# Tracing a nanobody's interface with a DUF190 protein

The target was a DUF190 domain-containing protein from Actinomycetes.

Target sequence: MTPRALVPACRLTVTVLNRSRWKHTPLYVEILTRAKRYGLRNATVLRAVEGFGADGVVGTARVLGLGDRAPLMLVMTDEEPRISGFLDELDPLMEIESMVVERVHQVVVSVPGAGQQMQERA

Starting nanobody, with both chains numbered sequentially: EVQLVESGGGLVQPGGSLRLSCTASGMGLYLYSMGWYRQAPGNQRELAATITGYGSIKYADSVKGRFTISRDKNTVYLQMNSLKPEDTAVYYCHLGNALGWDDTPDYWGQGTQVTVSS

The two are predicted to dock like this:
Amino acid sequence: MTPRALVPACRLTVTVLNRSRWKHTPLYVEILTRAKRYGLRNATVLRAVEGFGADGVVGTARVLGLGDRAPLMLVMTDEEPRISGFLDELDPLMEIESMVVERVHQVVVSVPGAGQQMQERA
Amino acid sequence: EVQLVESGGGLVQPGGSLRLSCTASGMGLYLYSMGWYRQAPGNQRELAATITGYGSIKYADSVKGRFTISRDKNTVYLQMNSLKPEDTAVYYCHLGNALGWDDTPDYWGQGTQVTVSS
Repeated sequence: MTPRALVPACRLTVTVLNRSRWKHTPLYVEILTRAKRYGLRNATVLRAVEGFGADGVVGTARVLGLGDRAPLMLVMTDEEPRISGFLDELDPLMEIESMVVERVHQVVVSVPGAGQQMQERA
Repeated sequence: EVQLVESGGGLVQPGGSLRLSCTASGMGLYLYSMGWYRQAPGNQRELAATITGYGSIKYADSVKGRFTISRDKNTVYLQMNSLKPEDTAVYYCHLGNALGWDDTPDYWGQGTQVTVSS
């Protein structure tokens, strides 16, 4: 039976609008690309069915023409120092709707090489 | 492995100035608080100044208006002006979690002597 362990980690959730861009690239693509290049343990983009931000305008994929305002969430988990370093590299001019940082514990398989070798960062 | 490299300090006359620096190697500072605590002989270590990676600054009341903390990438600086004899202490660079998480490790420098004397 493979033992499991809890390790402390930091989860970063970045919310952007589907239509937001960094220069000529969709903003969520730019952030995901930077996360991969930085070598974060993981990054997942979640597409909202609908949502709203500080302006109160609801974006929804269920209505033609309103999908551009639907939020996307990028969820990234890594050790706190690495999330801290990734945040240092995000440009303050990016049109990010929100960023949330939270302390979490990640469940890992404690046998040698199961999770660490496959996810060992550069 | 985080390492703190300190520089600055020394002997100065009252009214003089000194500049301390501390560099944190191998990490980004956004989620961290970095700055100095000081300890005079026979006293407990006390905060002098800190700055977070997102720019929040805190000073001890006793140094406000005389000390200025600033950050350039992974290096923080403490400009100490109008120094008084009561500023005499060992100044320790400190790096800690800015979010107040109790079980997150702190890092301390080896300490830099600042002496303000005639």

All structures and outcomes here were predicted by computer, and none was checked in the laboratory.

## The CDR1 loop and the target helix

Candidate 1 made M27H and Y30A in the binder's CDR1 loop, and predicted binding was reduced relative to the starting design. Binder Met27 had only grazed target Pro81, while binder Tyr30 had rested against Ser84 and Leu87 of a target helix. The mutant could not be placed reliably on the target, so the contacts left the cause open. The starting design remained the current lead.

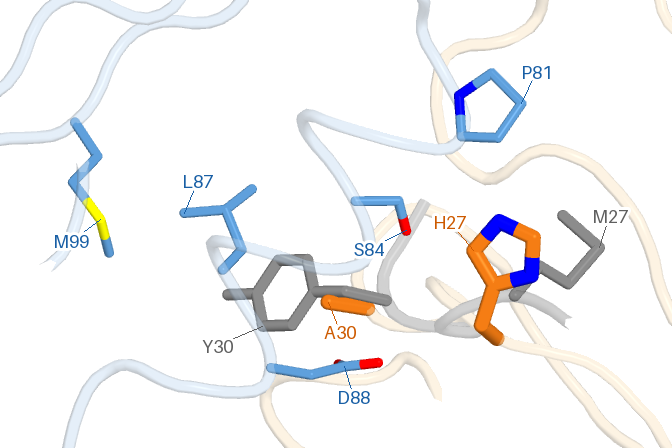
Y30A and M27H are shown with old side chains in gray, new ones in orange, and target Pro81, Ser84, Leu87, Asp88 and Met99 in blue. Each close-up shows one of several predicted models, with close polar atoms joined by dashes; only those that persist from model to model count as bonds in the text.

Candidate 2 paired M27H with Y32T, and predicted binding was greatly improved. Binder His27 lay against target Pro81 and hydrogen-bonded to target Glu80, a bond that methionine's side chain cannot donate. Binder Tyr32 had covered target Glu80, Pro81 and Ser84, whereas the smaller Thr32 only brushed Ser84.

Elsewhere, binder Gly28 gained a backbone-to-backbone hydrogen bond with target Pro81, and binder Leu31 and Trp101 reached target Glu80 and Cys10, respectively, although binder Asn97 lost its bond to Glu80. Removing the tyrosine may have let the loop settle onto the helix, but neither mutation was tested alone. Both were carried into the current lead.

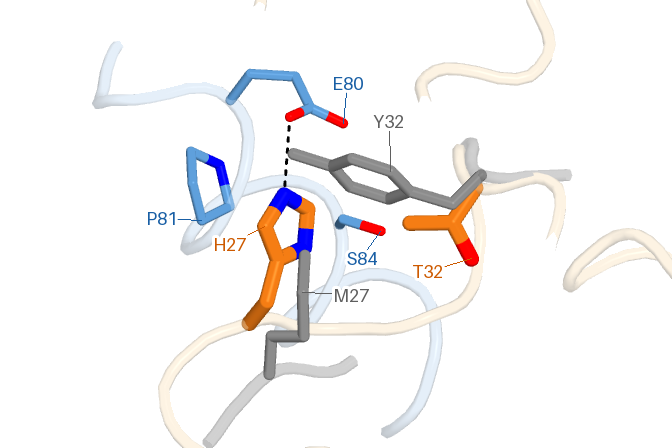
Y32T and M27H appear beside target Glu80, Pro81 and Ser84.

## CDR3 at the strands, CDR1 at the helix

With G28W and W101F, candidate 3 showed greatly reduced predicted binding. The backbone of binder Gly28 had bonded to target Pro81 and Ser84, an approach that probably left little room for tryptophan. In CDR3, binder Trp101 had spanned target Cys10, Glu80, Val101, Glu102 and Arg103, a broad patch for phenylalanine's smaller ring to cover. No dependable complex emerged to separate these explanations.

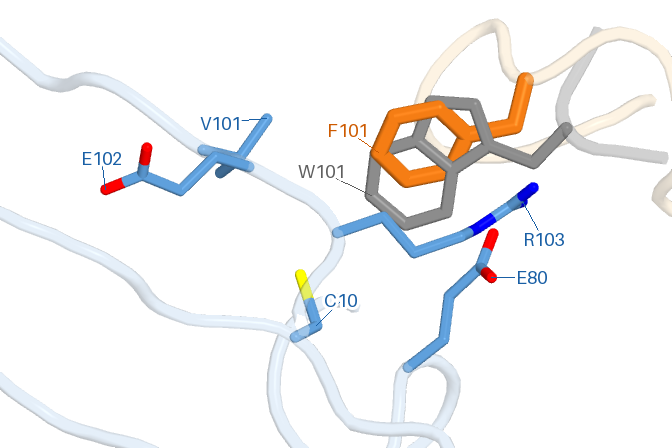
W101F is drawn among target Cys10, Glu80, Val101, Glu102 and Arg103.

Candidate 4 combined G26E, L29G and D103E, which reduced predicted binding. Binder Glu103 kept the aspartate's salt bridge to target Arg103 and also reached target Pro8. In CDR1, however, Glu26 found no lasting partner, and Gly29 lacked the backbone bonds that Leu29 had made to target Ser84 and Asp88. Binder His27 and Gly28 also lost their hydrogen bonds, though Tyr30 gained one. A flexible glycine at 29 may have loosened the loop.

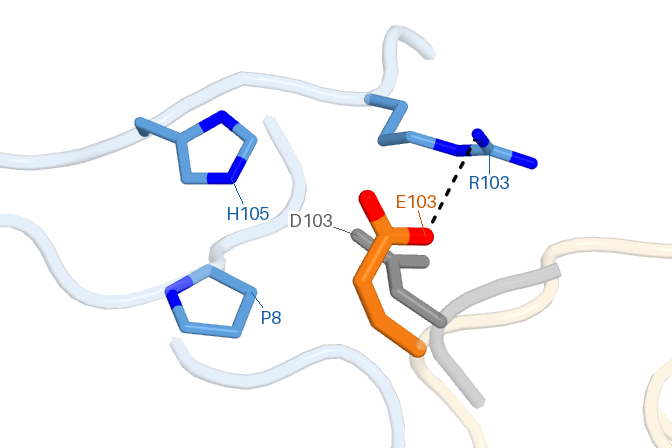
D103E is shown with target Pro8, Arg103 and His105.

G28F, L29F and N97Y together greatly reduced predicted binding in candidate 5. Binder Gly28 and Leu29 had held the helix through their backbones, while binder Asn97 had only skimmed target Glu80. The mutant's position was uncertain, but the new aromatic rings plausibly crowded a surface where the main chain needed to come close.

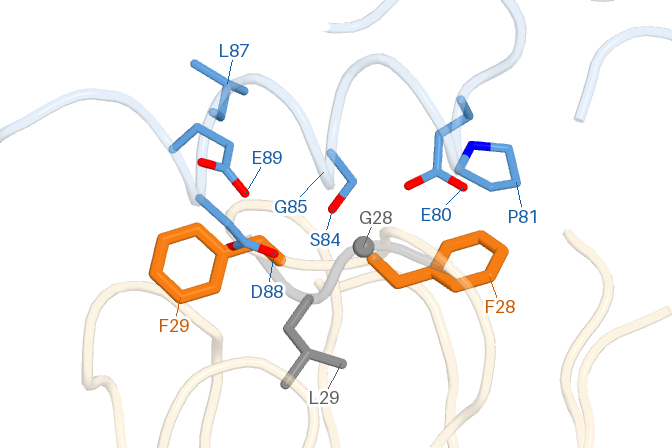
G28F and L29F are laid onto the earlier design's pose near target Pro81, Ser84, Gly85 and Asp88.

Candidate 6 carried L29F, L31S and W101F, and its predicted binding was sharply reduced. Binder Leu31 had nestled against target Glu80, Ser84, Leu87 and Val101, sharing that valine with binder Trp101. Serine and phenylalanine would both offer less nonpolar surface where helix and strand meet. This remained an inference, since no reliable complex was obtained.

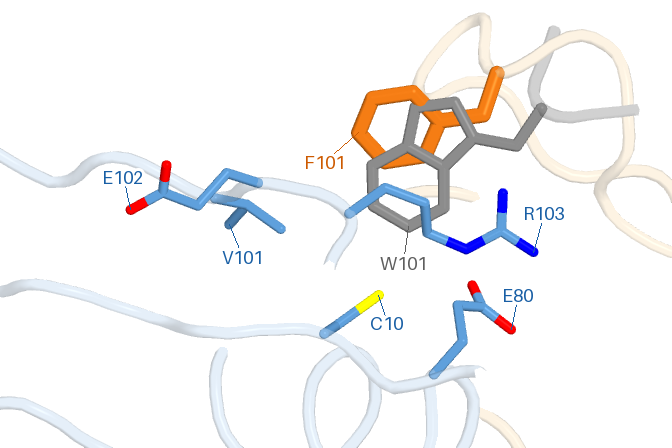
W101F appears against target Cys10, Glu80, Val101, Glu102 and Arg103.

## Around target Ser84, Leu87 and Asp88

In candidate 7, G26I and Y30W reduced predicted binding. Binder Trp30 kept the tyrosine's contacts and added packing against target Asp88 and Met99. Binder Ile26, however, lost the glycine's faint touch on target Pro81, and binder His27 and Gly28 both let go of that proline, with His27 also losing target Glu80. The extra packing apparently did not make up for losses at the start of the loop.

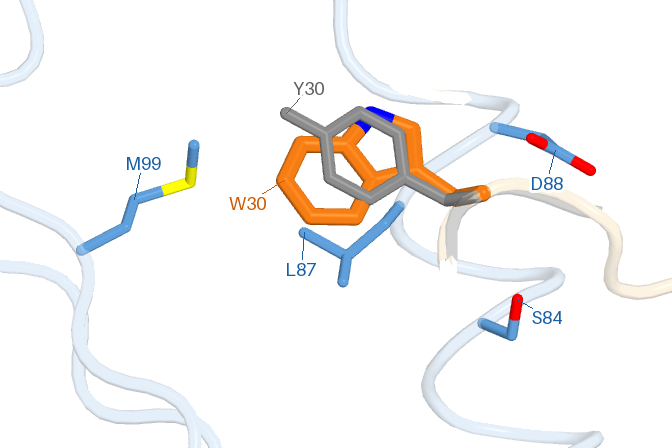
Y30W is drawn with target Ser84, Leu87, Asp88 and Met99.

Candidate 8 introduced Y30D, L31F and D103G, and predicted binding was greatly reduced. Its arrangement on the target was unresolved, but the old contacts suggested several costs. Binder Asp30 would bring negative charge near target Asp88, binder Phe31 might not fit leucine's space by target Leu87 and Val101, and binder Gly103 could not form the salt bridge to target Arg103.

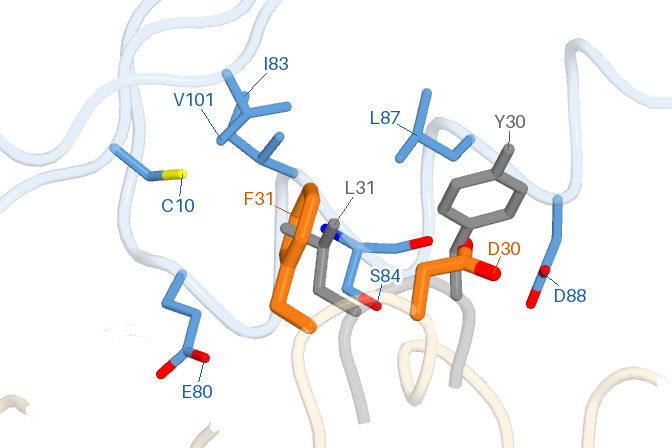
L31F and Y30D are shown near target Ile83, Ser84, Leu87, Asp88 and Val101.

Y30R and W101E, in candidate 9, left predicted binding strongly reduced. Binder Arg30 formed new salt bridges to target Asp88 and Asp91, but binder Glu101 kept only a glancing contact with target Arg103 out of the tryptophan's wide footprint. The nanobody shifted: its Tyr54 met target Leu87 and its Asn97 bonded to target Glu80, while its His27 lost Glu80 and Pro81 and its Gly28 lost Pro81. The new charge pairs seemingly could not replace the aromatic packing.

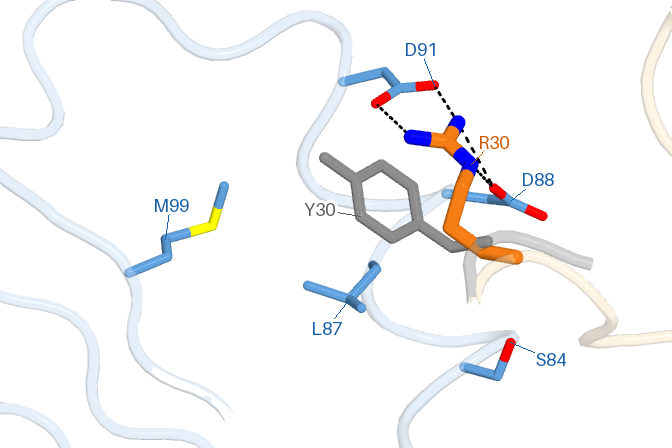
Y30R appears with target Ser84, Leu87, Asp88, Asp91 and Met99.

For candidate 10, with L29E, Y30E and T32A, predicted binding was greatly reduced. The backbones of binder Leu29 and Tyr30 had bonded to target Ser84 and Asp88, whereas binder Thr32 had made little contact. No trustworthy placement was found. Repulsion between the new glutamates and target Asp88 and Asp91 was a reasonable suspect.

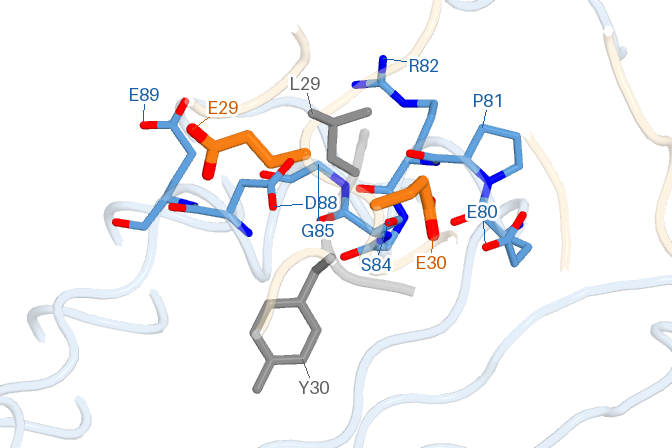
Y30E and L29E are overlaid on the earlier design's pose by target Ser84, Gly85, Asp88 and Glu89.

Candidate 11 made G28L and L29I, sharply reducing predicted binding. Both binder positions had gripped the helix through backbone hydrogen bonds, and the mutant could not be positioned with confidence. Isoleucine resembles leucine in size and chemistry, so the likelier cause was the bulk added at 28, where glycine had lain close to target Pro81 and Ser84.

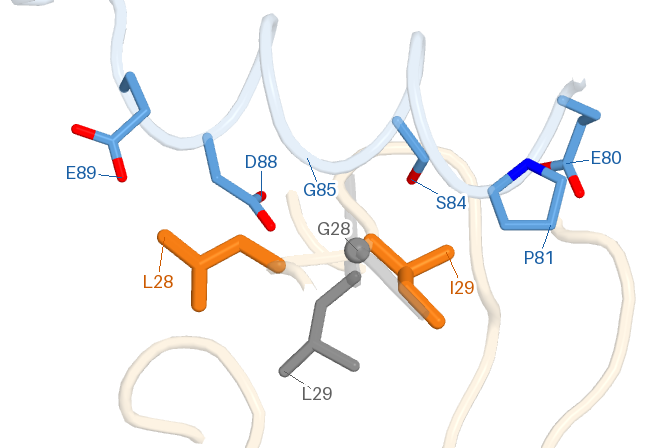
G28L and L29I are laid onto the earlier design's pose beside target Pro81, Ser84, Gly85 and Asp88.

L31Y and T32L gave candidate 12 greatly reduced predicted binding. Tyrosine would push a longer, polar-tipped ring into the space binder Leu31 had filled by target Leu87 and Val101. Leucine would restore bulk where binder Thr32 had scarcely met target Ser84. Either might have unseated the loop, and there was no credible complex to show which.

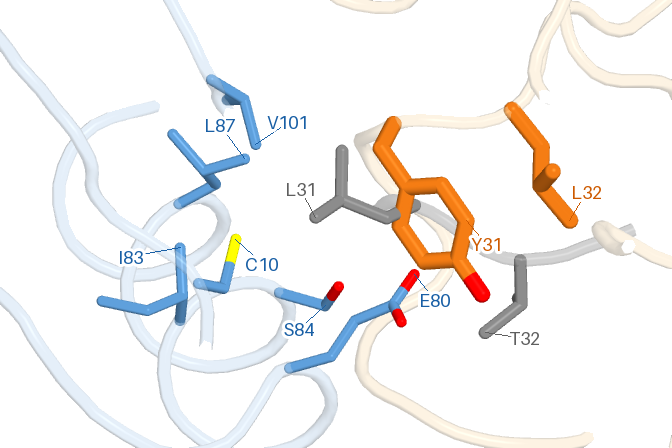
L31Y and T32L are drawn with target Cys10, Glu80, Ile83, Ser84, Leu87 and Val101.

## Near target Pro81 and Arg103

Candidate 13 joined H27N to D102S, and predicted binding was strongly reduced. Binder Asn27 made no stable contact where histidine had engaged target Glu80 and Pro81. Binder Ser102, like the aspartate before it, only grazed target Arg103. Binder Gly28 and Tyr30 lost backbone bonds to target Pro81 and Asp88, respectively, and binder Asp103 stopped packing against Arg103. The pattern suggested that the histidine ring had helped to seat CDR1.

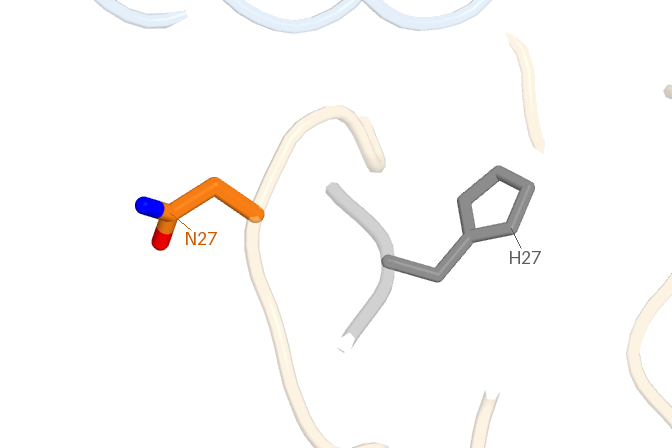
H27N is shown with the old binder laid onto the new pose and no target residue near enough to draw.

With H27S, Y30M, W101D and D102E, predicted binding was greatly reduced in candidate 14. The binder gave up both the histidine at target Glu80 and Pro81 and the tryptophan lying across the strands. Its new Asp101 would also face the target's acidic Glu80 and Glu102. The modelled complex was too uncertain to reveal any replacement contacts.

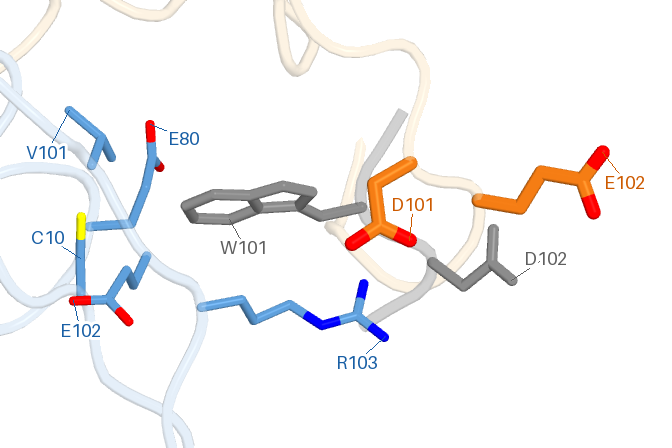
W101D and D102E are overlaid on the earlier design's pose with target Cys10, Glu80, Val101, Glu102 and Arg103.

Candidate 15 brought together G26M, G28F, L31N and W101L, which sharply reduced predicted binding. The mutations added bulk where the binder's glycines had approached target Pro81, and removed nonpolar surface where its Leu31 and Trp101 had met target Val101. Both changes could have hurt, but no firm placement emerged and the blame could not be divided.

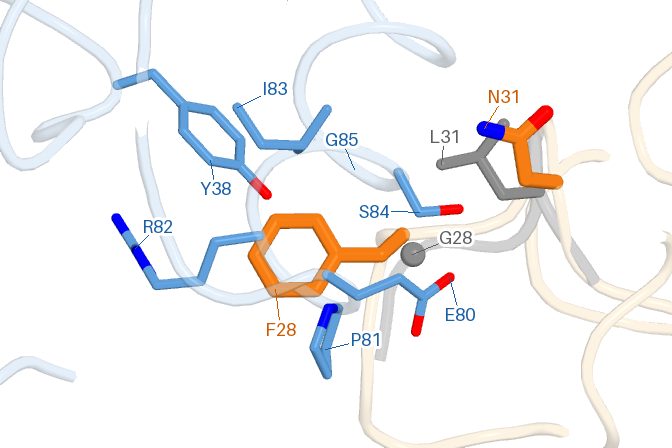
L31N and G28F are laid onto the earlier design's pose near target Tyr38, Glu80, Pro81, Ile83 and Ser84.

Candidate 16 carried L29I, Y30A, D102E and D103Q, and predicted binding was improved. Binder Ile29 and Ala30 preserved the backbone bonds to target Ser84 and Asp88, and even alanine still packed against Ser84 and Leu87. In CDR3, Glu102 gained a backbone bond to target Arg103, while Gln103 exchanged the salt bridge for hydrogen bonds to target Arg103 and His105. Target Glu80 gained packing from binder His27 and a bond from binder Asn97, but lost contact with binder Leu31.

All four mutations entered the current lead, with the added hydrogen bonds a possible reason for the gain. Y30A had also appeared in candidate 1 and L29I in candidate 11, so a mutation found in a losing combination was not necessarily harmful in every setting.

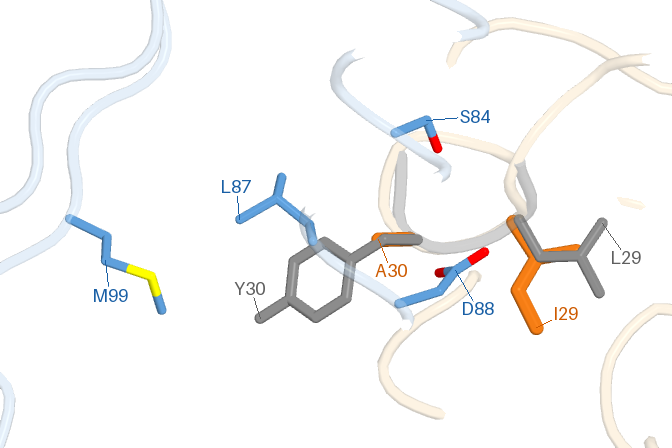
Y30A and L29I appear beside target Ser84, Leu87, Asp88 and Met99.

## Along the target helix from Pro81 to Asp91

In candidate 17, G28A, A30G and T32K greatly reduced predicted binding. Binder position 28 gained a methyl group close to target Pro81 and Ser84, position 30 lost the one by target Leu87, and a long charged chain replaced the lightly touching Thr32. Crowding or a looser loop might have been responsible, though the mutant's placement was too doubtful to tell.

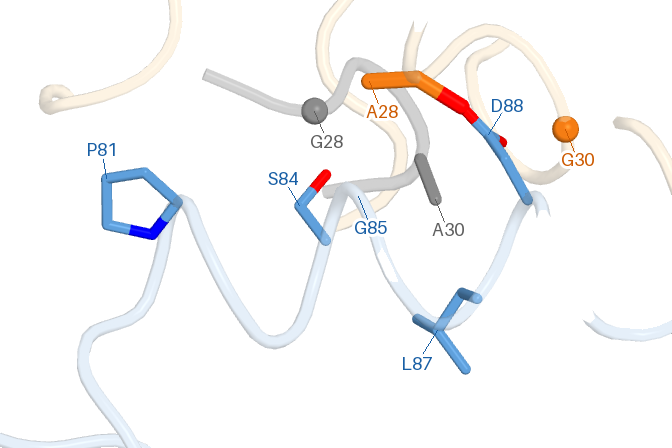
G28A and A30G are drawn with target Pro81, Ser84, Gly85, Leu87 and Asp88.

I29K, L99M and Q103D improved predicted binding in candidate 18. Binder Ile29 had engaged the helix only through its backbone. Lys29 gave up the bond to target Ser84 but kept the one to target Asp88, lay against that residue, and formed salt bridges with Asp88 and Asp91. Binder Met99, like leucine, only brushed target Val101. Binder Asp103 kept the bond to target His105, while it and binder Glu102 lost their bonds to target Arg103.

Positive charge facing the acidic end of the helix was the most plausible source of the gain, although it was not isolated. This candidate became the current lead.

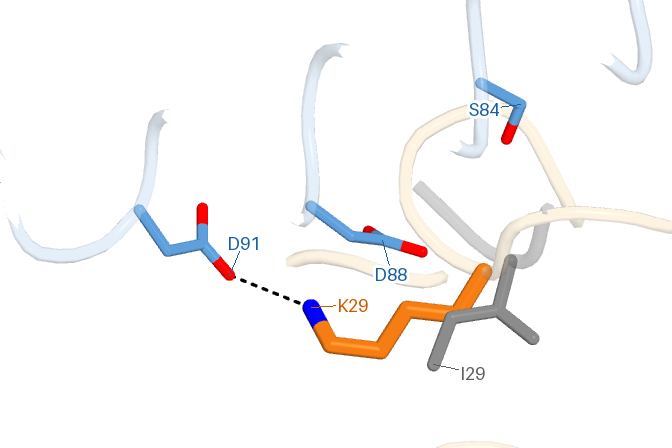
I29K is shown with target Ser84, Asp88 and Asp91.

Candidate 19 combined G28A with L31F, and predicted binding was greatly reduced. Binder Gly28 had bonded to target Pro81 and Ser84, and binder Leu31 had fitted against target Ser84, Leu87 and Val101. Even these modest enlargements left no convincing complex, suggesting that at least one site had little room to spare.

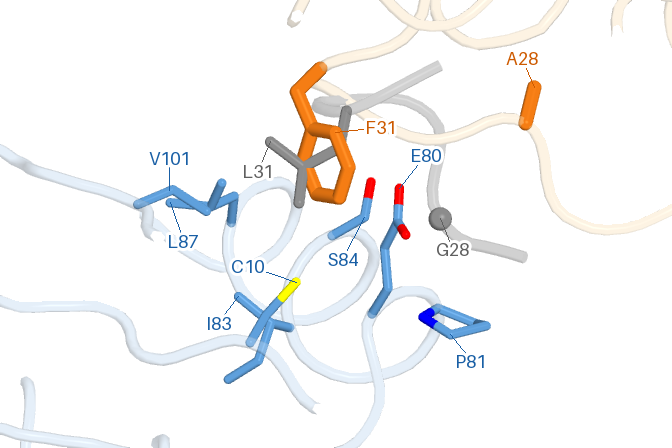
L31F and G28A appear among target Cys10, Pro81, Ile83, Ser84, Leu87 and Val101.

## The whole interface

Candidate 18 was the best design overall, with predicted binding greatly improved over the start. It carried M27H, L29K, Y30A, Y32T, L99M and D102E, and position 103 had returned to aspartate.

Final sequence: EVQLVESGGGLVQPGGSLRLSCTASGHGKALTSMGWYRQAPGNQRELAATITGYGSIKYADSVKGRFTISRDKNTVYLQMNSLKPEDTAVYYCHLGNAMGWEDTPDYWGQGTQVTVSS

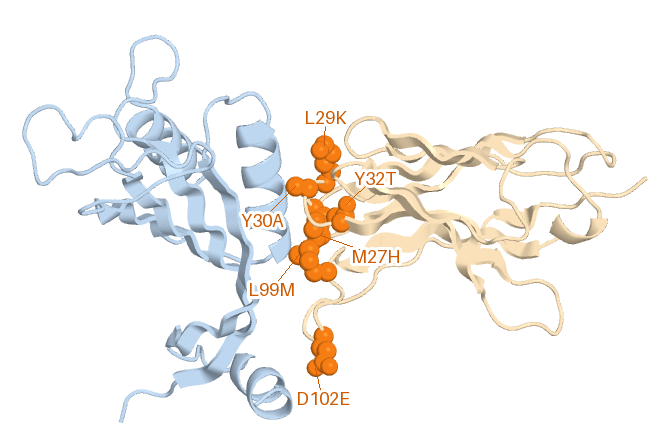
The final complex shows the target in pale blue, the binder in pale orange, and side chains that differ from the start as orange spheres.

The predictions favored a CDR1 backbone lying close along the target helix, hydrogen-bonded to Pro81, Ser84 and Asp88. On the binder, that meant histidine at 27 for target Glu80 and Pro81, glycine at 28, a positive lysine at 29 for target Asp88 and Asp91, and leucine at 31 for target Leu87 and Val101. Alanine sufficed at 30 in a loop with the small threonine at 32.

In CDR3, they favored a broad tryptophan at 101 across target Cys10, Val101, Glu102 and Arg103. Polar binder residues supported it, with Asn97 and Thr104 at target Glu80 and Asp103 at target His105.

Because mutations always came in groups, the warnings were inferences too. Every candidate that replaced the binder's His27, Gly28, Leu31 or Trp101 had greatly reduced predicted binding. The predictions argued against any side chain at 28, acidic residues at 29 or 30, and new contacts gained at the cost of CDR1's hold on target Pro81.